Side-chain replacements in an antibody Fv directed at the CWC22 MI domain

The antibody covered a largely helical surface on the MI domain of the pre-mRNA-splicing factor CWC22 homolog from Caenorhabditis elegans. A stretch of alternating arginines and leucines lay within this patch, together with polar helical residues and an acidic loop. All structures and binding changes described here came from computation rather than laboratory measurement.

Target sequence: AFRREVYLTMQSSLDYQEAAHKLLKMKIPDSMQNELCAMLVDCCAQQRTYERFYGMLIERFCRLRLEYQQYFEKLCQDTYSTIHRIDITKLRNLARLIAHLLSTDAIDWKILADMKM

Starting heavy and light variable domains: VH: QVQLVQSGAEVKKPGASVKVSCKASGYTFTDNLIHWVRQAPGQGLEWVGWIYTNDGETFYAQKFRGRVTMTRDTSISTAYMELSRLRSDDTAVYYCARSSDDYENTGFAYWGRGTLVTVSS VL: QAVLTQPPSVSGAPGQRVTISCTGSSSNIGTDFEVHWYQQLPGTAPKLLIYGNDDRPSGVPDRFSGSKSGTSASLAITGLQAEDEADYYCQSADRRLSTQVFGGGTQLTVL

The two are predicted to dock like this:
């Protein structure tokens, strides 16, 4: 139910700014923030190619609260640890997402200390 | 009326572990993070980490990684912080805290009364 | 050493205005993350005094005000009263350290 509601909210939005606005107005409790973050990364990875919509949306959330930044950093590190199990298309999408978040300082470059570059 | 009721004071020897509890009432326990903050005697505040009480996900300050474990029991609306391999400089009052229900207010609006943990030989 | 720098003490006479500074960096106060302030009376838990740089929770008098500019924040207390004698802490998130950081605290004495 929660994932479907978030998905429909994003699909009914013209751009990432409208999607962010609608999601924030849903007043999602702290306990569901992890699920929201995981869902956004999953949706990004599932696309045929990388879409800037997801990068911009995730960046916005990272800048809103430190807890979002912390969770997305953890997701990036976890994704790297399972890189050999990830389909090449999903891997390319995730790599571009991580590059966007690092280049905009939405997440900290310190995550590279735990990743092989 | 949100309340966070913490367990009583503890005296421990160096090398031991301590587990502090924080029982929540007055709200849906699984809706919010619980943060832990400590204060050494005569000193300032230091953030230890948080736990998402719904799924048990945690994030710890780098200083405490490897020594702190945060857990919760949703059936009794209680969060726990366990600190291992105690040293004398872990002597502090340990607080649990929670932000307000307004997602735009990230300040810690609710605090437990604190649990004094004394580490001495 | 605290990440955020506050003066160790300030003092003022009843009715006067005092300010407490909180100096940080581009990785904490200089970000979009907001600054919060806490009042701590002896033997008690901290109490949220100012959130979101300049907003007051219900029950906090309007003689307490906050502001933020650049990499610094300030708490102002006007109409100083005896019960304002307490320790005051600023707080911000730090993007680089990935942690909540506090000032070292300021002991306010009412003369």
């Amino acid at each position: 139910a929660f994932r479907r509601e978030v998905y429909l909210t994003m699909q009914s939005s013209l751009d990432y700014q409208e999607a962010a606005h609608k999601l924030l107005k849903m007043k999602i409790p702290d306990s569901m923030q992890n699920e929201l973050c995981a869902m956004l990364v999953d949706c990004c990875a599932q696309q045929r190619t990388y879409e800037r919509f997801y990068g911009m949306l995730i960046e916005r959330f990272c800048r809103l609260r430190l807890e979002y930044q912390q969770y997305f950093e953890k997701l990036c590190q976890d994704t790297y640890s399972t890189i050999h199990r990830i389909d090449i298309t999903k891997l390319r999408n995730l790599a571009r997402l991580i590059a966007h978040l690092l280049s905009t300082d939405a997440i900290d470059w310190k995550i590279l200390a735990d990743m092989k570059m | 009326q949100v309340q966070l009721v913490q367990s009583g004071a503890e005296v421990k020897k160096p090398g031991a572990s301590v587990k502090v509890s924080c029982k929540a009432s007055g709200y849906t326990f699984t809706d919010n993070l619980i943060h832990w903050v400590r204060q050494a005697p005569g000193q300032g505040l230091e953030w230890v980490g948080w736990i998402y009480t719904n799924d048990g996900e945690t994030f710890y300050a780098q200083k405490f990684r490897g020594r702190v474990t945060m857990t919760r029991d949703t059936s009794i609306s209680t969060a726990y912080m366990e600190l291992s391999r105690l040293r004398s400089d872990d002597t502090a009052v340990y607080y649990c805290a929670r932000s307000s229900d307004d997602y735009e207010n990230t300040g810690f609006a609710y605090w437990g009364r604190g649990t004094l943990v004394t580490v001495s030989s | 050493q605290a990440v955020l720098t506050q003066p160790p003490s300030v003092s003022g006479a009843p009715g006067q205005r005092v300010t407490i500074s909180c100096t940080g960096s581009s990785s904490n106060i200089g970000t979009d993350f907001e600054v919060h302030w806490y009042q701590q009376l002896p033997g008690t838990a901290p109490k949220l005094l100012i959130y979101g740089n300049d907003d007051r929770p219900s029950g906090v008098p309007d003689r307490f005000s906050g502001s933020k500019s650049g990499t610094s924040a300030s708490l102002a207390i006007t109409g100083l009263q005896a019960e304002d004698e307490a320790d005051y802490y600023c707080q911000s998130a730090d993007r680089r350290l990935s942690t909540q950081v506090f000032g070292g605290g300021t002991q306010l004495t009412v003369l």

Residues are numbered sequentially along each chain, and those of the antibody are marked heavy or light. Each candidate was made from the current lead, initially the starting design, and compared with it.

1. With lysine in place of both light Arg95 and light Gln100, the candidate was predicted to underperform the current lead. Light Arg95 had hydrogen-bonded to target Gln69 and the backbone of target Ala106, despite the nearby positive charge of target Arg63. Light Gln100 had only grazed target Leu66 and Glu67. The new complex could not be modelled reliably. Lysine keeps arginine's charge but lacks its broad array of hydrogen-bond donors, a plausible cost, although the two replacements were not separated.

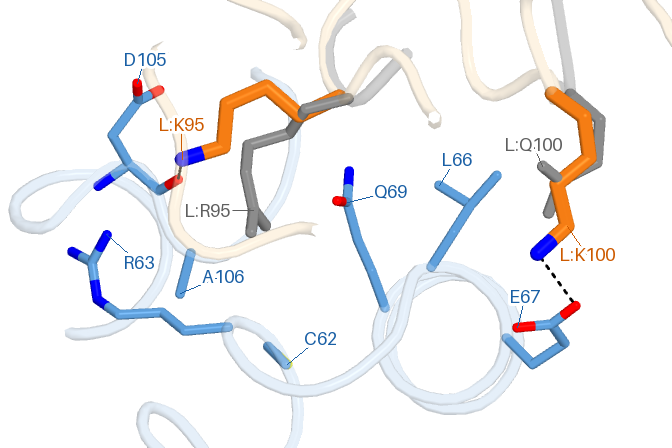
Lysines in place of light Arg95 and Gln100 are shown near target Leu66, Gln69 and Ala106, with old side chains gray, new ones orange and target residues blue. Only one of the repeated predictions is pictured each time, with dashes for its possible hydrogen bonds; a bond that most other predictions lack is treated as absent in the text.

2. Glutamate in place of heavy Trp50, with tyrosine in place of light Arg95, amounted to a predicted setback. The tryptophan had hydrogen-bonded to target Gln70, next to the glutamine held by the arginine. No dependable binding geometry emerged. Glutamate lacks the indole donor and tyrosine cannot reproduce a guanidinium group, so either replacement could have loosened the hold on these glutamines.

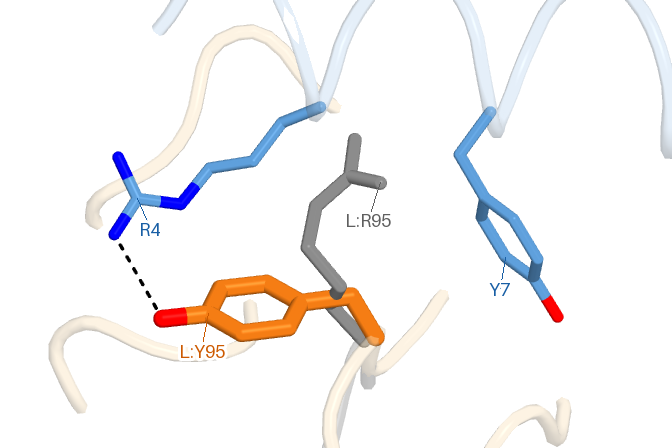
Tyrosine in place of light Arg95 is shown with target Arg4 and Tyr7, the old binder overlaid on the new pose.

3. Following the introduction of serine in place of heavy Asp31 and valine in place of light Phe33, the antibody was expected to bind less tightly. The aspartate had bonded to target Ser31 backbone to backbone, which serine could in principle also do. The phenylalanine had rested against target Arg63, Leu64, Arg65 and Leu66. Valine was probably too small to cover that stretch, but the paired change and an uncertain structure left the cause open.

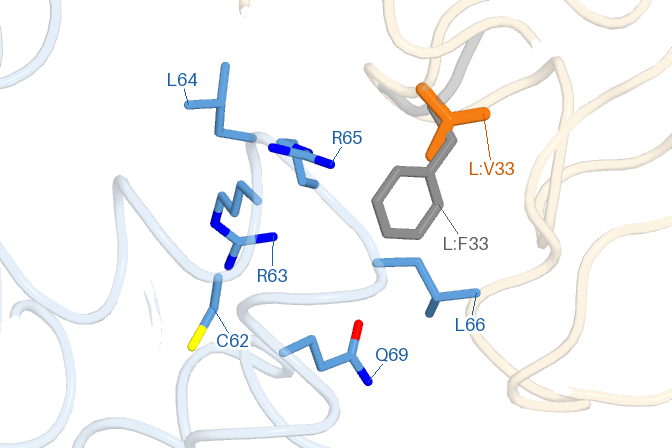
Valine in place of light Phe33 is shown beside target Arg63, Leu64, Arg65 and Leu66.

4. Given arginine in place of light Ser98, computed binding dropped. The serine's backbone had hydrogen-bonded to target Gln70, and the variant could not be placed with confidence. A long, positively charged side chain may have been hard to accommodate near target Lys110.

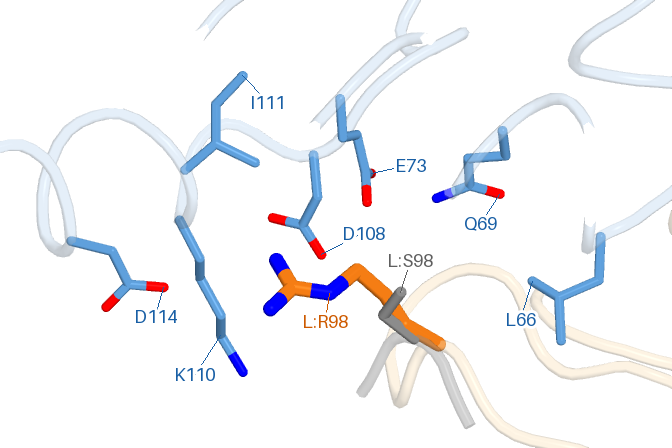
Arginine in place of light Ser98 is shown with target Gln69, Glu73, Asp108 and Lys110.

5. With threonine in place of light Arg95, predicted affinity moved downward. This candidate isolated the arginine's contribution, although its own contacts remained uncertain. Short, branched threonine probably could not reach both target Gln69 and the backbone of target Ala106. Any relief from repulsion by target Arg63 was apparently insufficient to compensate.

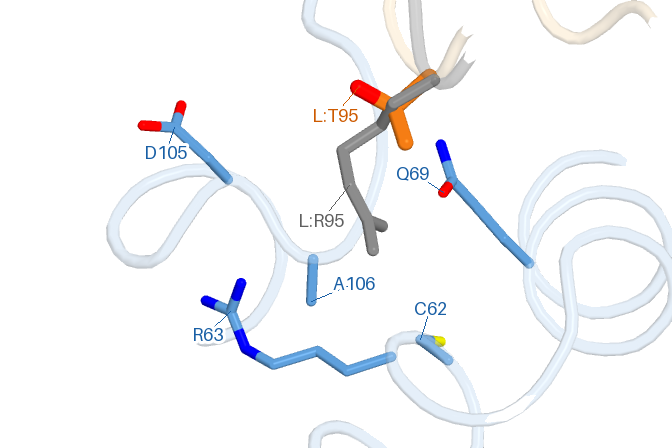
Threonine in place of light Arg95 is shown with target Arg63, Gln69 and Ala106.

6. Modelling arginine in place of heavy Asn32 and tryptophan in place of light Arg95 suggested poorer binding. The asparagine had made only marginal contact with target Asp30, and no trustworthy arrangement was found for the new pair. A rigid indole was probably a poor substitute for the light-chain arginine's flexible hydrogen bonding, though the heavy-chain replacement may also have contributed. The starting design remained the lead.

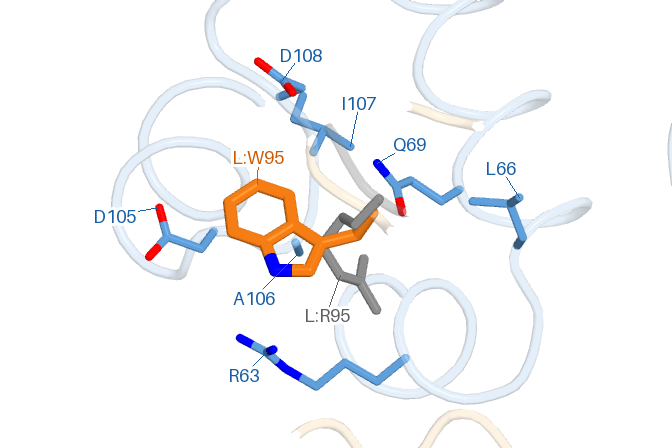
Tryptophan in place of light Arg95 is shown among target Arg63, Gln69, Asp105 and Ala106.

7. With serine in place of heavy Tyr52 and leucine in place of heavy Phe59, the candidate was predicted to outperform the current lead. The tyrosine had lain against target Asp30 and Asn34, whereas serine merely brushed target Ser31. Leucine preserved the phenylalanine's contact with target Gln70. Elsewhere, heavy Ser99 gained a hydrogen bond to target Asp30 and light Gln100 settled against target Leu66, while heavy Leu33 lost its backbone bond to target Asp30 and its contact with target Glu67. Smaller side chains may have let the loops seat differently, but neither could be credited alone. Both replacements were carried forward.

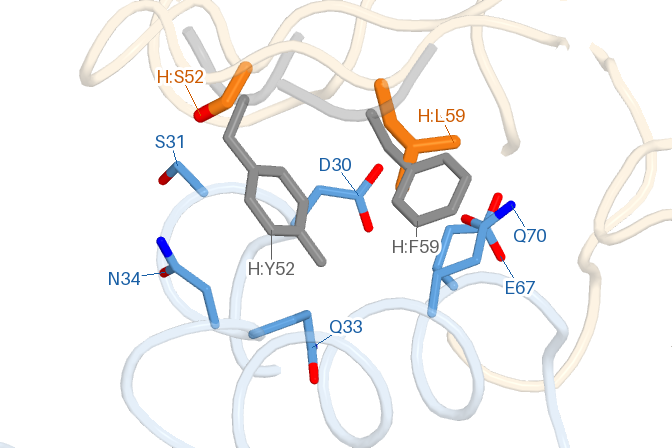
Serine in place of heavy Tyr52 and leucine in place of heavy Phe59 are shown with target Asp30, Ser31, Asn34 and Gln70.

8. Tyrosine in place of heavy Thr106 amounted to a large predicted improvement. Threonine had packed against target Arg65, and tyrosine reached target Leu64 as well. An aromatic ring suits both leucine and the hydrocarbon stem of arginine, so broader coverage was a likely explanation. Heavy Tyr103 also met target Lys25, light Arg96 formed a salt bridge with target Asp108, and light Ser98 added a hydrogen bond to target Gln70. A salt bridge from heavy Glu57 to target Lys74 disappeared, as did the packing of light Gln100 against target Leu66. This candidate became the lead.

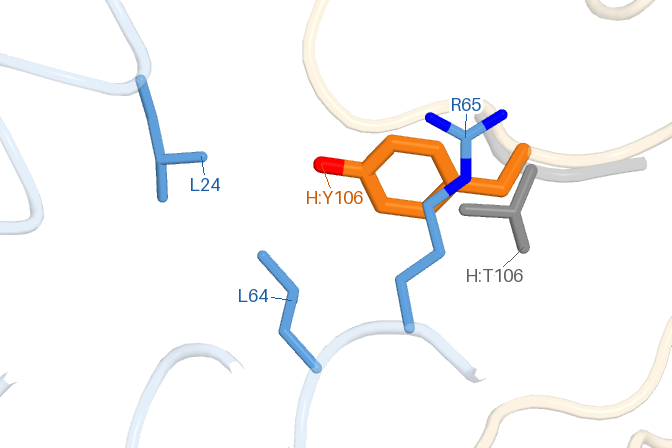
Tyrosine in place of heavy Thr106 is shown with target Leu24, Leu64 and Arg65.

9. Following the introduction of lysine in place of heavy Asp31 and threonine in place of light Ser98, the antibody was expected to bind less tightly. Lysine retained the aspartate's contact with target Pro29 and its backbone bonds to target Asp30 and Ser31. Threonine kept the backbone bond to target Gln70, traded the side-chain bond there for packing, and hydrogen-bonded to target Lys110. Among more distant shifts, heavy Tyr103 exchanged target Leu24 for Lys27, and light Arg96 lost a salt bridge to target Asp105. These mixed changes identified no single cause, and neither replacement was kept.

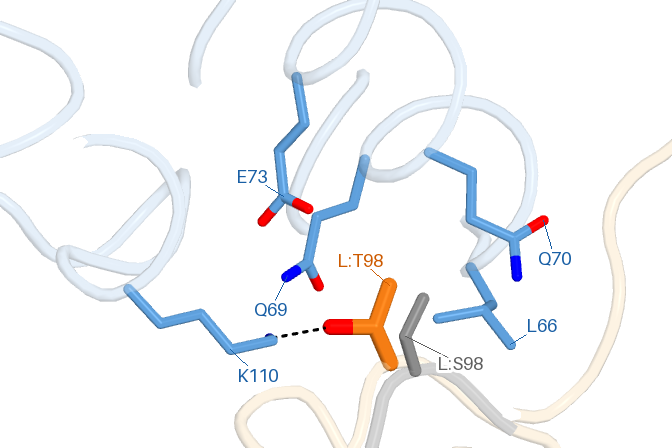
Threonine in place of light Ser98 is shown with target Gln69, Gln70 and Lys110.

10. Given serine in place of heavy Asn32 and glutamate in place of light Asp32, computed binding rose. Serine, like asparagine, stayed at the fringe of target Asp30, now also grazing target Ser31, to which the backbone of heavy Asp31 gained a hydrogen bond. Glutamate packed against target Arg63, which the shorter aspartate had scarcely reached. Extending an acidic side chain toward arginine plausibly helped, although no salt bridge was seen and the serine may have mattered too. Both replacements entered the lead.

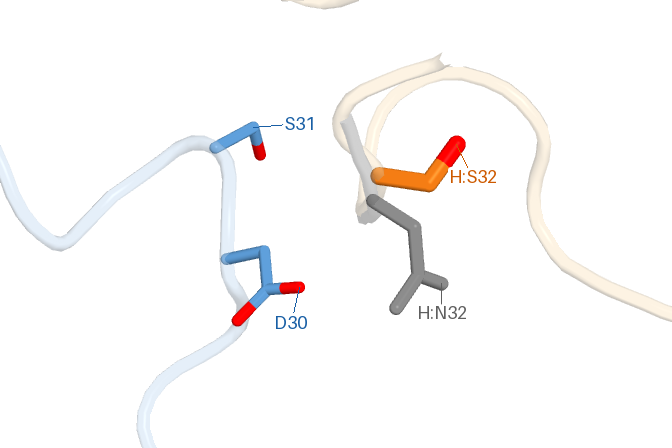
Serine in place of heavy Asn32 is shown beside target Asp30 and Ser31.

11. With asparagine in place of heavy Ser52, predicted affinity moved upward. Where serine had hardly met target Ser31, asparagine rested against it and hydrogen-bonded to its backbone. Heavy Glu57 also gained contact with target Lys74, and light Gln100 bonded to target Glu67. The amide seemed to offer more reach than serine without the bulk of the original tyrosine, and it was retained.

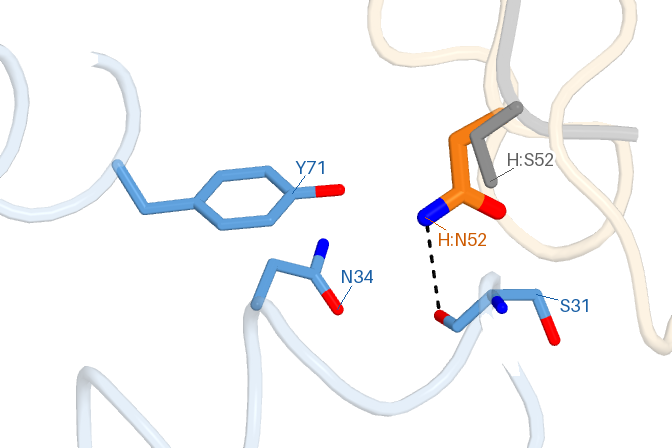
Asparagine in place of heavy Ser52 is shown with target Ser31, Asn34 and Tyr71.

12. Modelling aspartate in place of light Phe33 and asparagine in place of light Arg95 suggested much poorer binding. In the lead, the ring covered target Arg63 through Leu66, while the arginine bonded to target Gln69 and the backbone of target Asp105 and Ala106. The variant yielded no reliable complex. Shortening both side chains probably removed nonpolar packing and hydrogen bonds together, and the lead was unchanged.

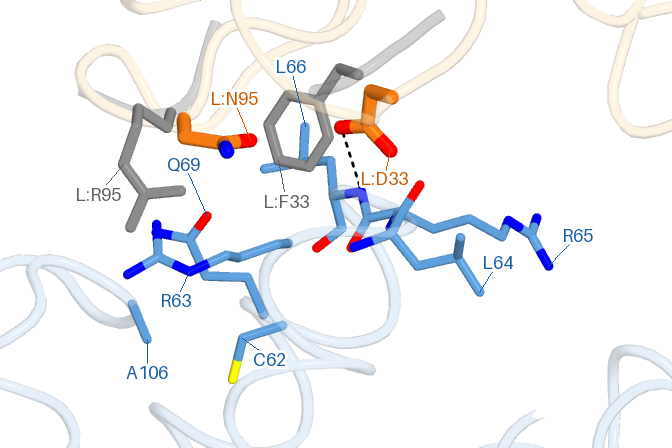
Aspartate in place of light Phe33 and asparagine in place of light Arg95 are shown with target Arg63 through Leu66, Gln69 and Ala106.

13. With glutamine in place of light Ser98, the candidate was predicted to perform much like the current lead. Glutamine preserved the serine's bonds to target Gln70, added a bond to target Glu73 and lay against target Lys110. However, heavy Trp50 lost its bond to target Gln70, heavy Glu57 its packing against target Lys74, and light Arg95 its backbone bond to target Gln69. Gains and losses appeared to cancel, and serine stayed.

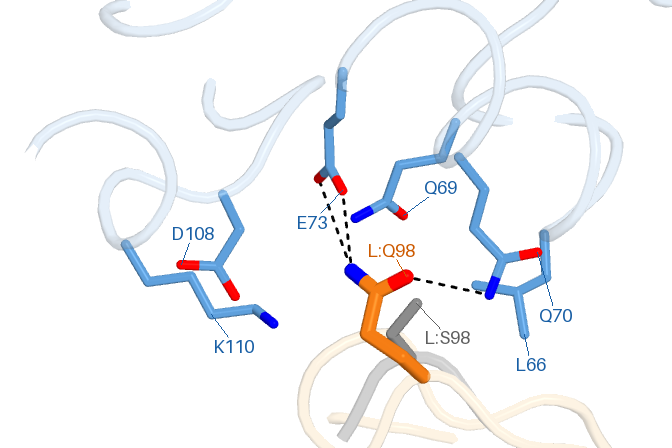
Glutamine in place of light Ser98 is shown with target Gln70, Glu73 and Lys110.

14. Given serine in place of heavy Asp55, computed binding stayed about level. The aspartate's hydrogen bond to target Asn34 gave way to a glancing contact. Heavy Glu57 also lost its interactions with target Asn34 and Lys74, and heavy Tyr106 its packing against target Leu64. The contacts did not explain why these losses were tolerated. The replacement was not carried forward.

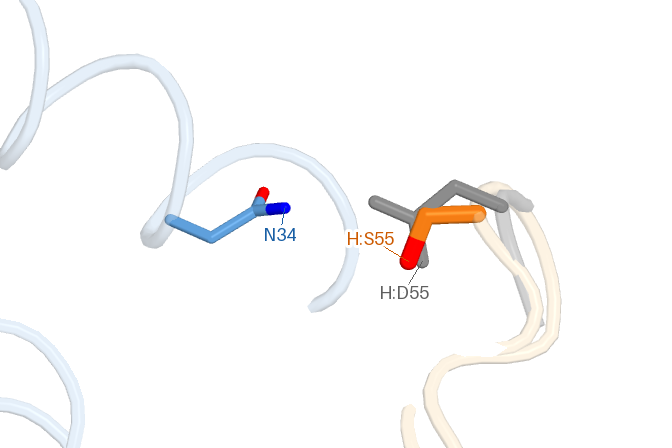
Serine in place of heavy Asp55 is shown beside target Asn34.

Candidate 11 was the best overall, with a confidently modelled interface and far better predicted binding than the starting design. It differed from the start by carrying heavy Ser32, Asn52, Leu59 and Tyr106, together with light Glu32.

Final sequences: VH: QVQLVQSGAEVKKPGASVKVSCKASGYTFTDSLIHWVRQAPGQGLEWVGWINTNDGETLYAQKFRGRVTMTRDTSISTAYMELSRLRSDDTAVYYCARSSDDYENYGFAYWGRGTLVTVSS VL: QAVLTQPPSVSGAPGQRVTISCTGSSSNIGTEFEVHWYQQLPGTAPKLLIYGNDDRPSGVPDRFSGSKSGTSASLAITGLQAEDEADYYCQSADRRLSTQVFGGGTQLTVL

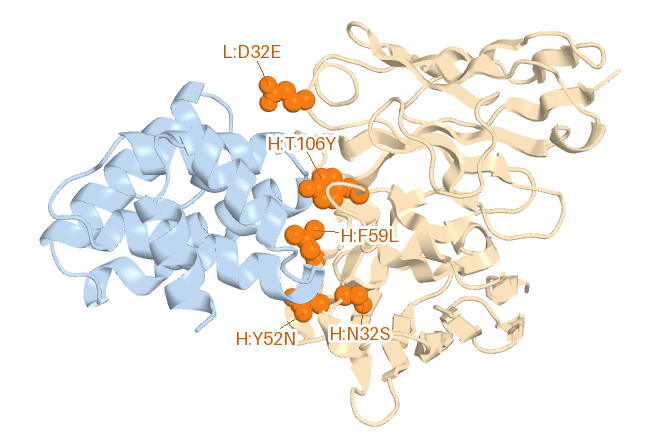
The whole final complex is shown with the target pale blue, the antibody pale orange and the side chains that differ from the start as orange spheres.

The predictions favored aromatic cover over target Arg63 through Leu66, supplied by light Phe33 and heavy Tyr106, with hydrogen-bonding side chains of suitable length around it. These included arginine at light 95 for target Gln69 and the nearby loop backbone, and asparagine at heavy 52 for target Ser31. Heavy Trp50 and light Ser98 held target Gln70, light Arg96 paired with target Asp105 and Asp108, and heavy Asp31 contributed mainly through its backbone. Glutamate at light 32, serine at heavy 32 and leucine at heavy 59 were favored only as members of paired replacements. Glutamine at light 98 and serine at heavy 55 were tolerated without benefit. The predictions argued against replacing light Arg95, placing arginine at light 98 and, on the evidence of paired changes, exchanging light Phe33 for a smaller side chain or heavy Trp50 for an acidic one.